The target is an abortive phage infection protein from Clostridia, or possibly one domain of it.

Target sequence: MDNYEKIIDKNNGIIYAHKLEDYRMNRHNLNSLVEKKLLKRIAHGIYAKPDKNINEFWLMGEKYKNGIYSHNTASYFYGMTDRTPLQLDMTFPSNNRIKNDLLNVHYIKKEFHDVGLTELKLDDGFVIRIYNVERTICDIIRDRNKIDLQIFNTAINEYMKRKDKNLILLSEYATKFKIEKILAQYMEVLG

The starting design is a 64-residue minibinder with this sequence: SLEERNRRRLSSFSPRKLRYLLELMRISGVFSDEEYRRAIEILDRGGEEAVRRAIARRLARAAQ

In silico complex, binder last:
Amino acid sequence: MDNYEKIIDKNNGIIYAHKLEDYRMNRHNLNSLVEKKLLKRIAHGIYAKPDKNINEFWLMGEKYKNGIYSHNTASYFYGMTDRTPLQLDMTFPSNNRIKNDLLNVHYIKKEFHDVGLTELKLDDGFVIRIYNVERTICDIIRDRNKIDLQIFNTAINEYMKRKDKNLILLSEYATKFKIEKILAQYMEVLG
Amino acid sequence: SLEERNRRRLSSFSPRKLRYLLELMRISGVFSDEEYRRAIEILDRGGEEAVRRAIARRLARAAQ
């Protein structure tokens, strides 16, 4: 079925059940393709070509729509650590209760949850919700007692080397999170 | 322009917030120690707008 394959390929190999009309499909078309093994269900309401390599960071974000990649996982995406994360660091509003052994779950007050939220397009075409670099640094500073010392030091060192630092934004976040003094101290010692 | 965007964002910065940003700029090497001291002196005498313009311009150039 060449027509639906072109539609799927435009959508990075993914079909969402709630967007079927956008693909000019209905539920019966979707069910038929799954029955014929031309599509595979990979999560609730999400289907893919059977041979599509699925990005785990994207899929976890689809499972937890309130989660934003943070801390050591965001540092990894920004090249501020050479260590692959053992668990995926995601930050949720404090009224959420998340249990998943694959996640290192962080909570923050809802009023701060979307501060610095952005999207990152990965090399394989999937898009994830992630904090920007400046918010990532602020989270690492705030939670430094829970972070491996080498990972902490590397994140600050690599941030200080970046050509794209946004110091206005960093200063605004430092005030908002009440970390002005400690942030400046670590930037000076480790930069 | 990036410089104009920076000026708009800085318009709400109090002298205290401007001092903190200047410290970050010194630490990051965007301002020299001498430039930092001069900017603080201007700020101490009430020259907030001059400092905002200097910061906005330097940060726009550093981003290039």

The site is a mostly helical stretch near the target's C-terminus, where nonpolar L167, I168, L170, A174, A184 and M187 lie alongside S171 and the acidic E172, E180 and E188. Binder residues N6, R9 and L10 in helix 1, F13 in the following loop and L59 in helix 4 converge on target I168. Helix 2 covers the rest through K17, Y20, L21, L24 and I27, while binder R9, R16 and R26 form salt bridges with target E172, E180 and E188, respectively.

All structures and binding effects described here are computed predictions, and none is an experimental measurement. Each variant is made from the running best, initially the starting design, and compared with it. Mutations always refer to the binder.

Following L21F in helix 2, the binder is predicted to bind the target much more weakly. The phenylalanine touches target L167, I168 and S171, as the leucine does, but binder Y20 loses target A174 and binder L24 loses target L170. The rigid ring may be too bulky to let its neighbors settle.

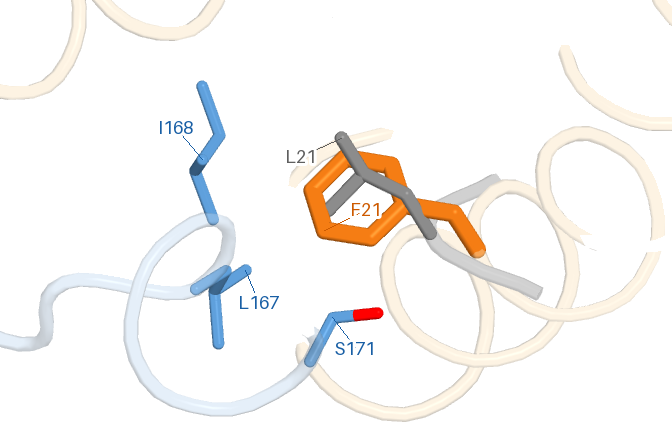
L21F beside target L167, I168 and S171, with the old side chain gray, the new one orange and target residues blue. These views use one predicted model apiece and draw its polar contacts as dashes; the text goes by what most predictions agree on, which may be fewer bonds.

The F13W, I27A, L59R variant looks like a far worse binder than the running best, and the prediction finds no reliable bound arrangement. Originally, F13 and L59 both cover target I168, and I27 lies against target A184, M187 and E188. Enlarging one nonpolar side chain, shrinking another and charging a third disturbs both ends of the interface, so the cause cannot be singled out.

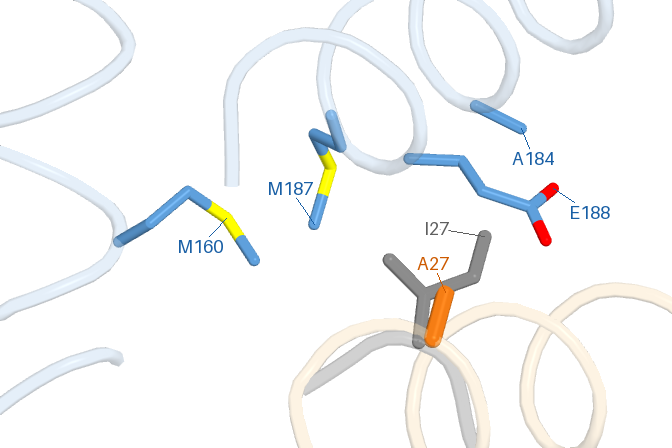
I27A, with the variant laid onto the earlier design's pose, near target M160, A184, M187 and E188.

Engineered into the running best, the G47N mutation is predicted to tighten binding. Neither residue at this loop position makes steady contact with the target, so the interface offers no explanation. An effect on the binder's own fold is possible. This variant becomes the running best.

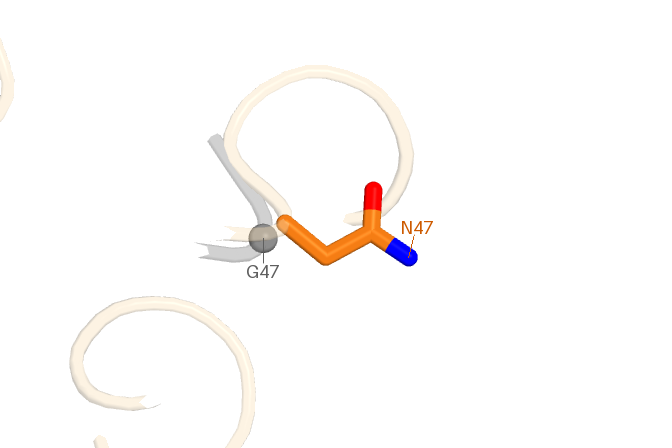
G47N, with no target residue close enough to be drawn.

With I27F in helix 2, modelled binding is weaker. The ring keeps target M187 but trades A184 and E188 for M160, L190 and G191. Binder L24 and S28 pick up contacts too, yet L21 loses target S171, L24 loses target A184, and the R26 salt bridge breaks. The new packing apparently does not compensate for the fit it displaces.

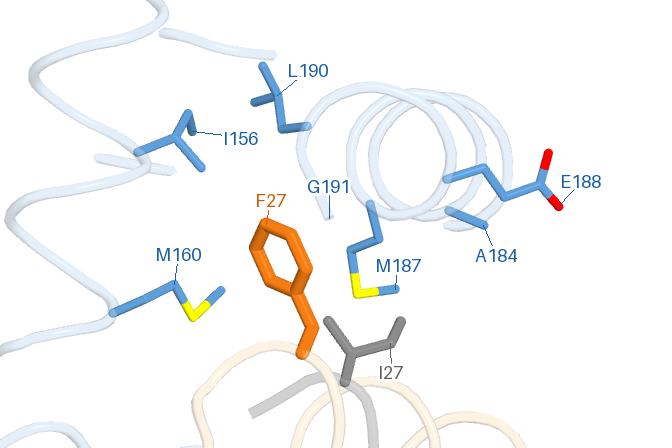
I27F among target M160, A184, M187, E188, L190 and G191.

The L10Y variant is predicted to be a much poorer binder than the running best, with no dependable placement on the target. L10 belongs to the helix 1 cluster around target I168. A larger ring with a polar hydroxyl may not fit there, although without a trustworthy structure this remains conjecture.

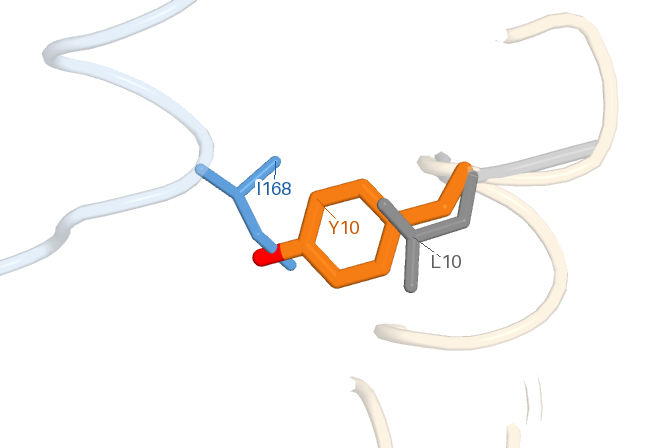
L10Y, with the variant laid onto the earlier design's pose, beside target I168.

Introduced together, R9Y, K17H and I27Y greatly loosen predicted binding. Y27 keeps the isoleucine's partners, and H17 gains a hydrogen bond to target S171. However, Y9 only grazes target I168 and cannot replace the arginine's salt bridge to E172, and the bridges from binder R16 and R26 also disappear. Their combined loss may matter on this acidic surface, but no one mutation can be blamed.

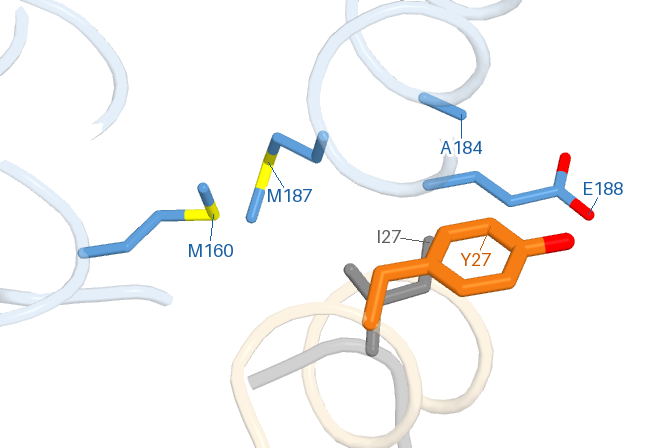
I27Y near target M160, A184, M187 and E188.

Following K17S, Y20F and S32D, the binder is expected to bind more strongly. In helix 2, F20 retains the tyrosine's packing against target S171, A174 and E180 while giving up its hydrogen bond to the E180 backbone. Position 17 only brushes the target before and after, loop position 32 has no steady contact, and binder L24 loses target A184. These contacts do not explain the gain or reveal which mutation supplies it. All three are carried forward with G47N in the new running best.

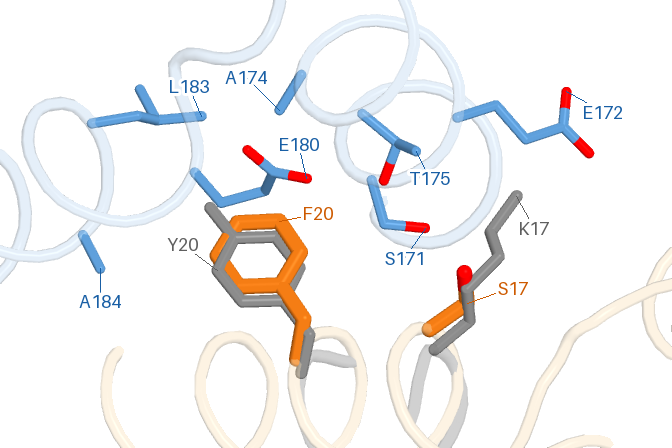
Y20F and K17S near target S171, E172, A174, T175 and E180.

In the model, the F20Y, I27R, S28A variant looks far worse than the running best. R27 forms a hydrogen bond to the backbone of target A184, but it puts a charge beside nonpolar M187. The restored tyrosine leaves target S171 and A174 for K181, and A28, like the serine, makes only glancing contact. Binder L21 loses target I168 and L24 loses target L170 and S171, suggesting that helix 2 has shifted.

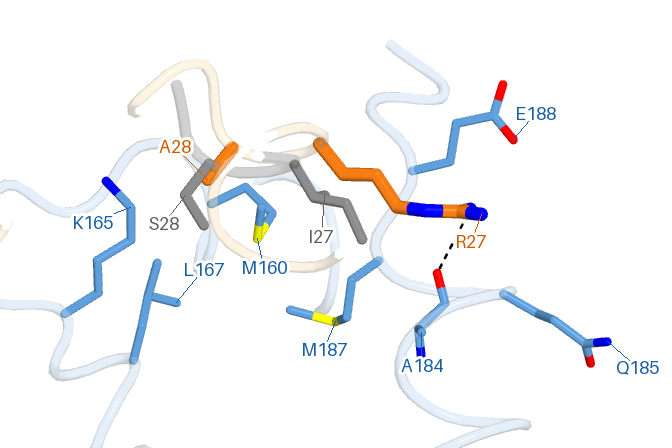
I27R and S28A near target M160, K165, L167, A184, M187 and E188.

Engineered into the current running best, L21F sharply weakens predicted binding, as it does in the starting design. The ring again keeps target L167, I168 and S171, and binder F13 even gains S171. No neighboring contact is lost this time, so the earlier losses cannot be the whole explanation. The ring itself probably suits this spot poorly.

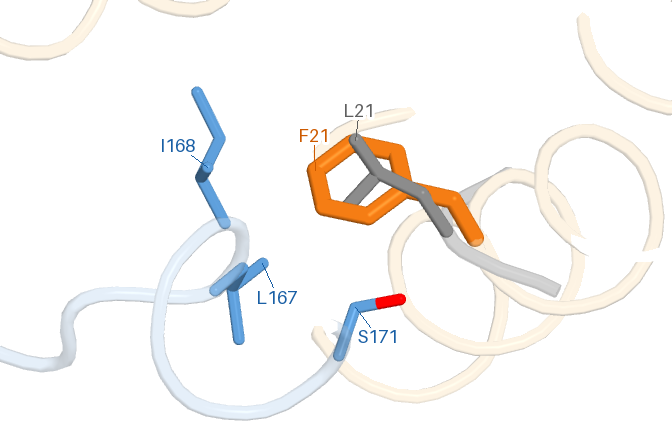
L21F against target L167, I168 and S171.

After R9V, F20M and L21A, computed binding is weaker. V9 still touches target I168 but forms no salt bridge, and the small A21 gives up target L167 and I168. M20 keeps the ring's partners and adds target L183, while binder R16 and S17 reach target T175. Reduced coverage by position 21 is a plausible cost, though this variant does not isolate it.

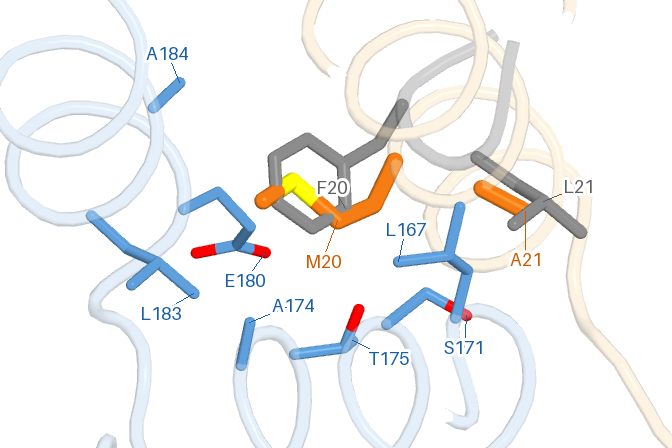
F20M and L21A near target L167, S171, A174, E180 and L183.

The E23P variant is expected to bind far less well than the running best. It removes a negative charge close to target E188, which might seem helpful. Proline, however, lacks the backbone NH needed for hydrogen bonding within a helix. Binder L21 loses target I168 and L24 loses target L170 and S171, consistent with a distorted helix 2.

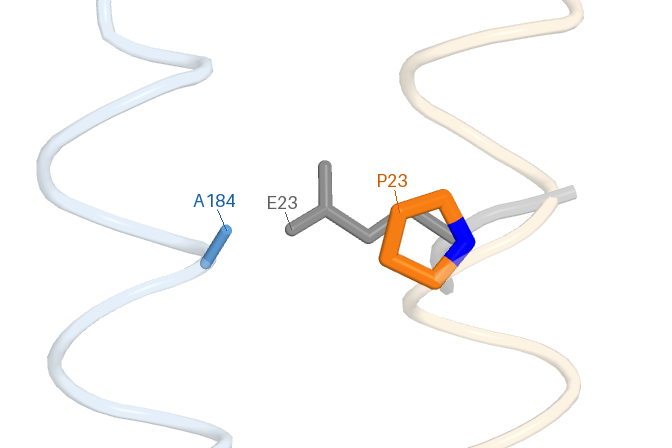
E23P near target A184.

Together, R9I, F13L and R26K loosen modelled binding severely. I9 and L13 both keep target I168 but lose E172, and K26 no longer pairs with target E188. Binder N6 also leaves I168. New hydrogen bonds from binder S17 to target S171 and T175 apparently cannot offset these combined losses.

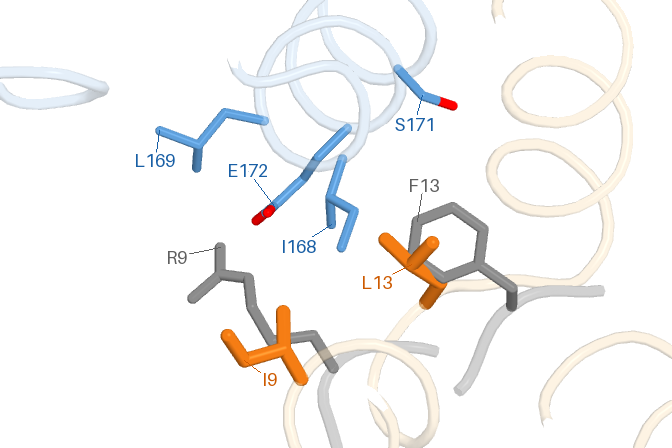
F13L and R9I near target I168, L169, S171 and E172.

Following F20Y, L24F and M25F, the binder is predicted to hold the target much more weakly. F24 exchanges target L170 for L183 and A184, and F25 rests on target L167, which the methionine only skims. Meanwhile, Y20 loses target S171 and A174, and binder I27 loses target A184. Several large rings may crowd this face of helix 2, even as they create contacts.

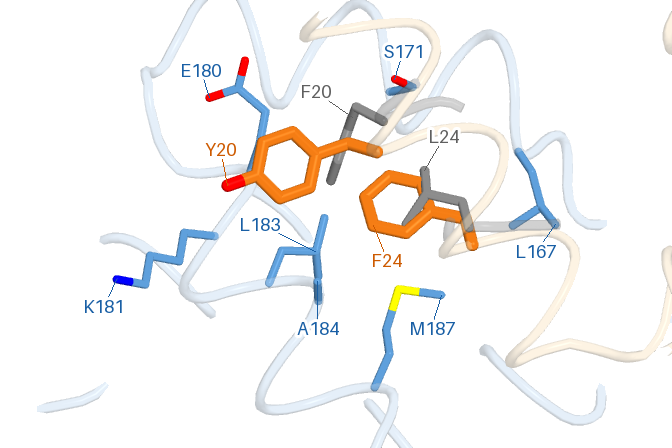
L24F and F20Y near target L167, S171, E180, K181, L183, A184 and M187.

The M25I, I27A, S28T variant looks, by prediction, like a far worse binder than the running best. Position 25 stays peripheral, and T28 sits more closely against target M160, K165 and L167 than the serine does. A27 keeps only M187, losing A184 and E188. That lost packing may contribute, as may the two new β-branched residues, which tend to favor helices less than methionine does.

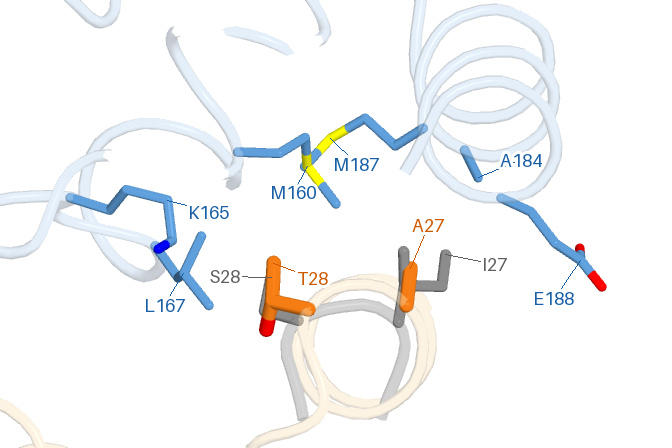
I27A and S28T near target M160, K165, L167, A184, M187 and E188.

Built into the running best, R9N, R26K and I27E greatly reduce predicted affinity. N9 and K26 lose the arginines' salt bridges to target E172 and E188. E27 gives up target A184 and places a negative charge next to E188. Attraction at this end of the site thus gives way to likely repulsion, though the individual effects are unresolved.

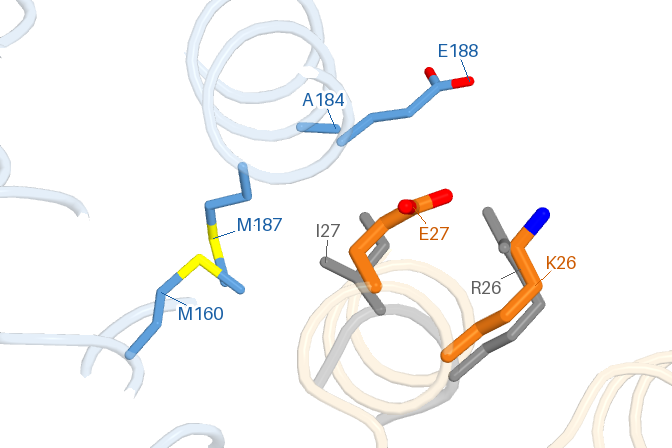
I27E and R26K near target M160, A184, M187 and E188.

With L24E in helix 2, the binder is expected to bind much more weakly. The glutamate touches the same target residues as the leucine, L170, S171 and M187, but the chemistry differs. A carboxylate in this largely nonpolar patch probably sheds water without finding a compensating charge. The salt bridge between binder R9 and target E172 is also lost.

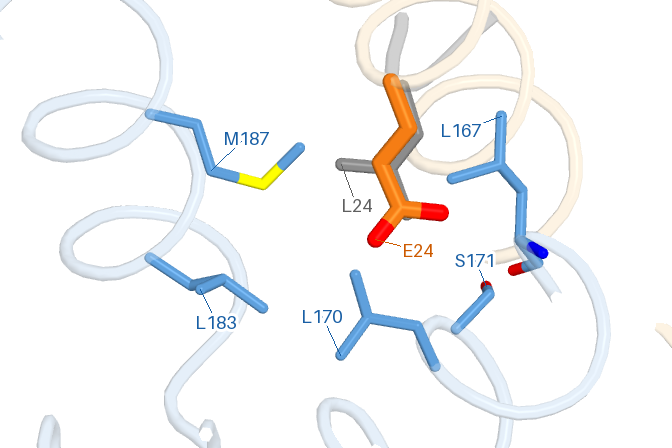
L24E among target L167, L170, S171, L183 and M187.

The F20M variant is modelled as a worse binder than the running best. Methionine retains target S171, A174 and E180 and adds L183, and binder R16, S17 and E23 gain contacts as well. A flat, rigid ring may suit this surface better than a flexible chain. F20M alone could therefore explain some or all of the decline seen when it accompanies R9V and L21A.

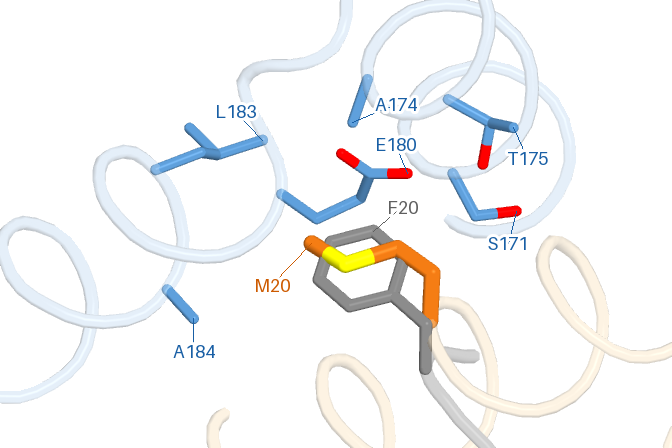
F20M near target S171, A174, T175, E180, L183 and A184.

Engineered into the running best, the R9K mutation leaves predicted binding about the same. Lysine keeps the positive charge and the packing on target I168, but not the salt bridge to E172. That particular bridge therefore seems dispensable when a long, basic side chain remains. The running best keeps R9.

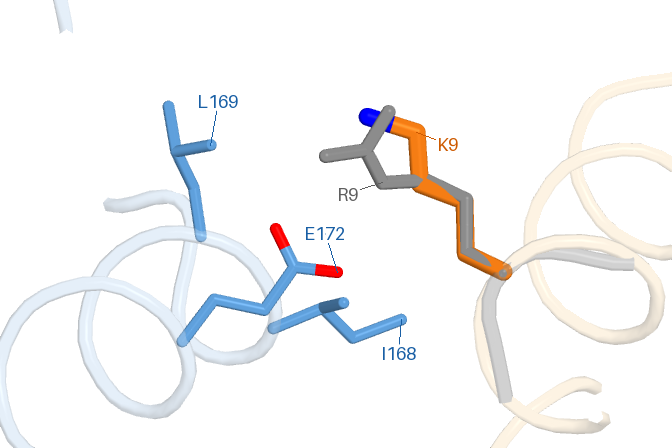
R9K beside target I168, L169 and E172.

The best design overall carries K17S, Y20F, S32D and G47N. It is predicted to bind better than the starting design, with a confidently modelled interface.

Final sequence: SLEERNRRRLSSFSPRSLRFLLELMRISGVFDDEEYRRAIEILDRGNEEAVRRAIARRLARAAQ

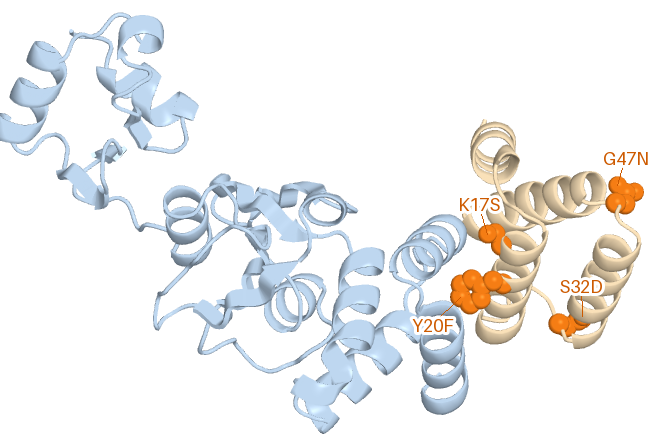
The whole final complex, with the target pale blue, the binder pale orange and side chains that differ from the start shown as orange spheres.

For this target, the predictions favor well-fitted nonpolar side chains on an unbroken helix 2. They prefer leucine at binder position 21, against target L167 and I168, and at 24, against target L170 and M187. Position 27 does best with isoleucine, which spans target A184, M187 and E188. At 20, an aromatic ring over target S171, A174 and E180 is favored over methionine. Binder L10 and F13, supported by N6 and L59, cover target I168, although of these only L10 is tested alone.

At the acidic edges, the predictions accept arginine or lysine at binder position 9. They support keeping R26 opposite target E188, though its replacement is seen only in combinations. They disfavor aromatic rings at 10, 21 and 27, a negative charge at 24 and proline at 23, and every variant with a charge at 27 also fares poorly. Across these variants, added contacts are a poor guide to predicted binding, and the designs that are favored leave the central nonpolar packing largely intact.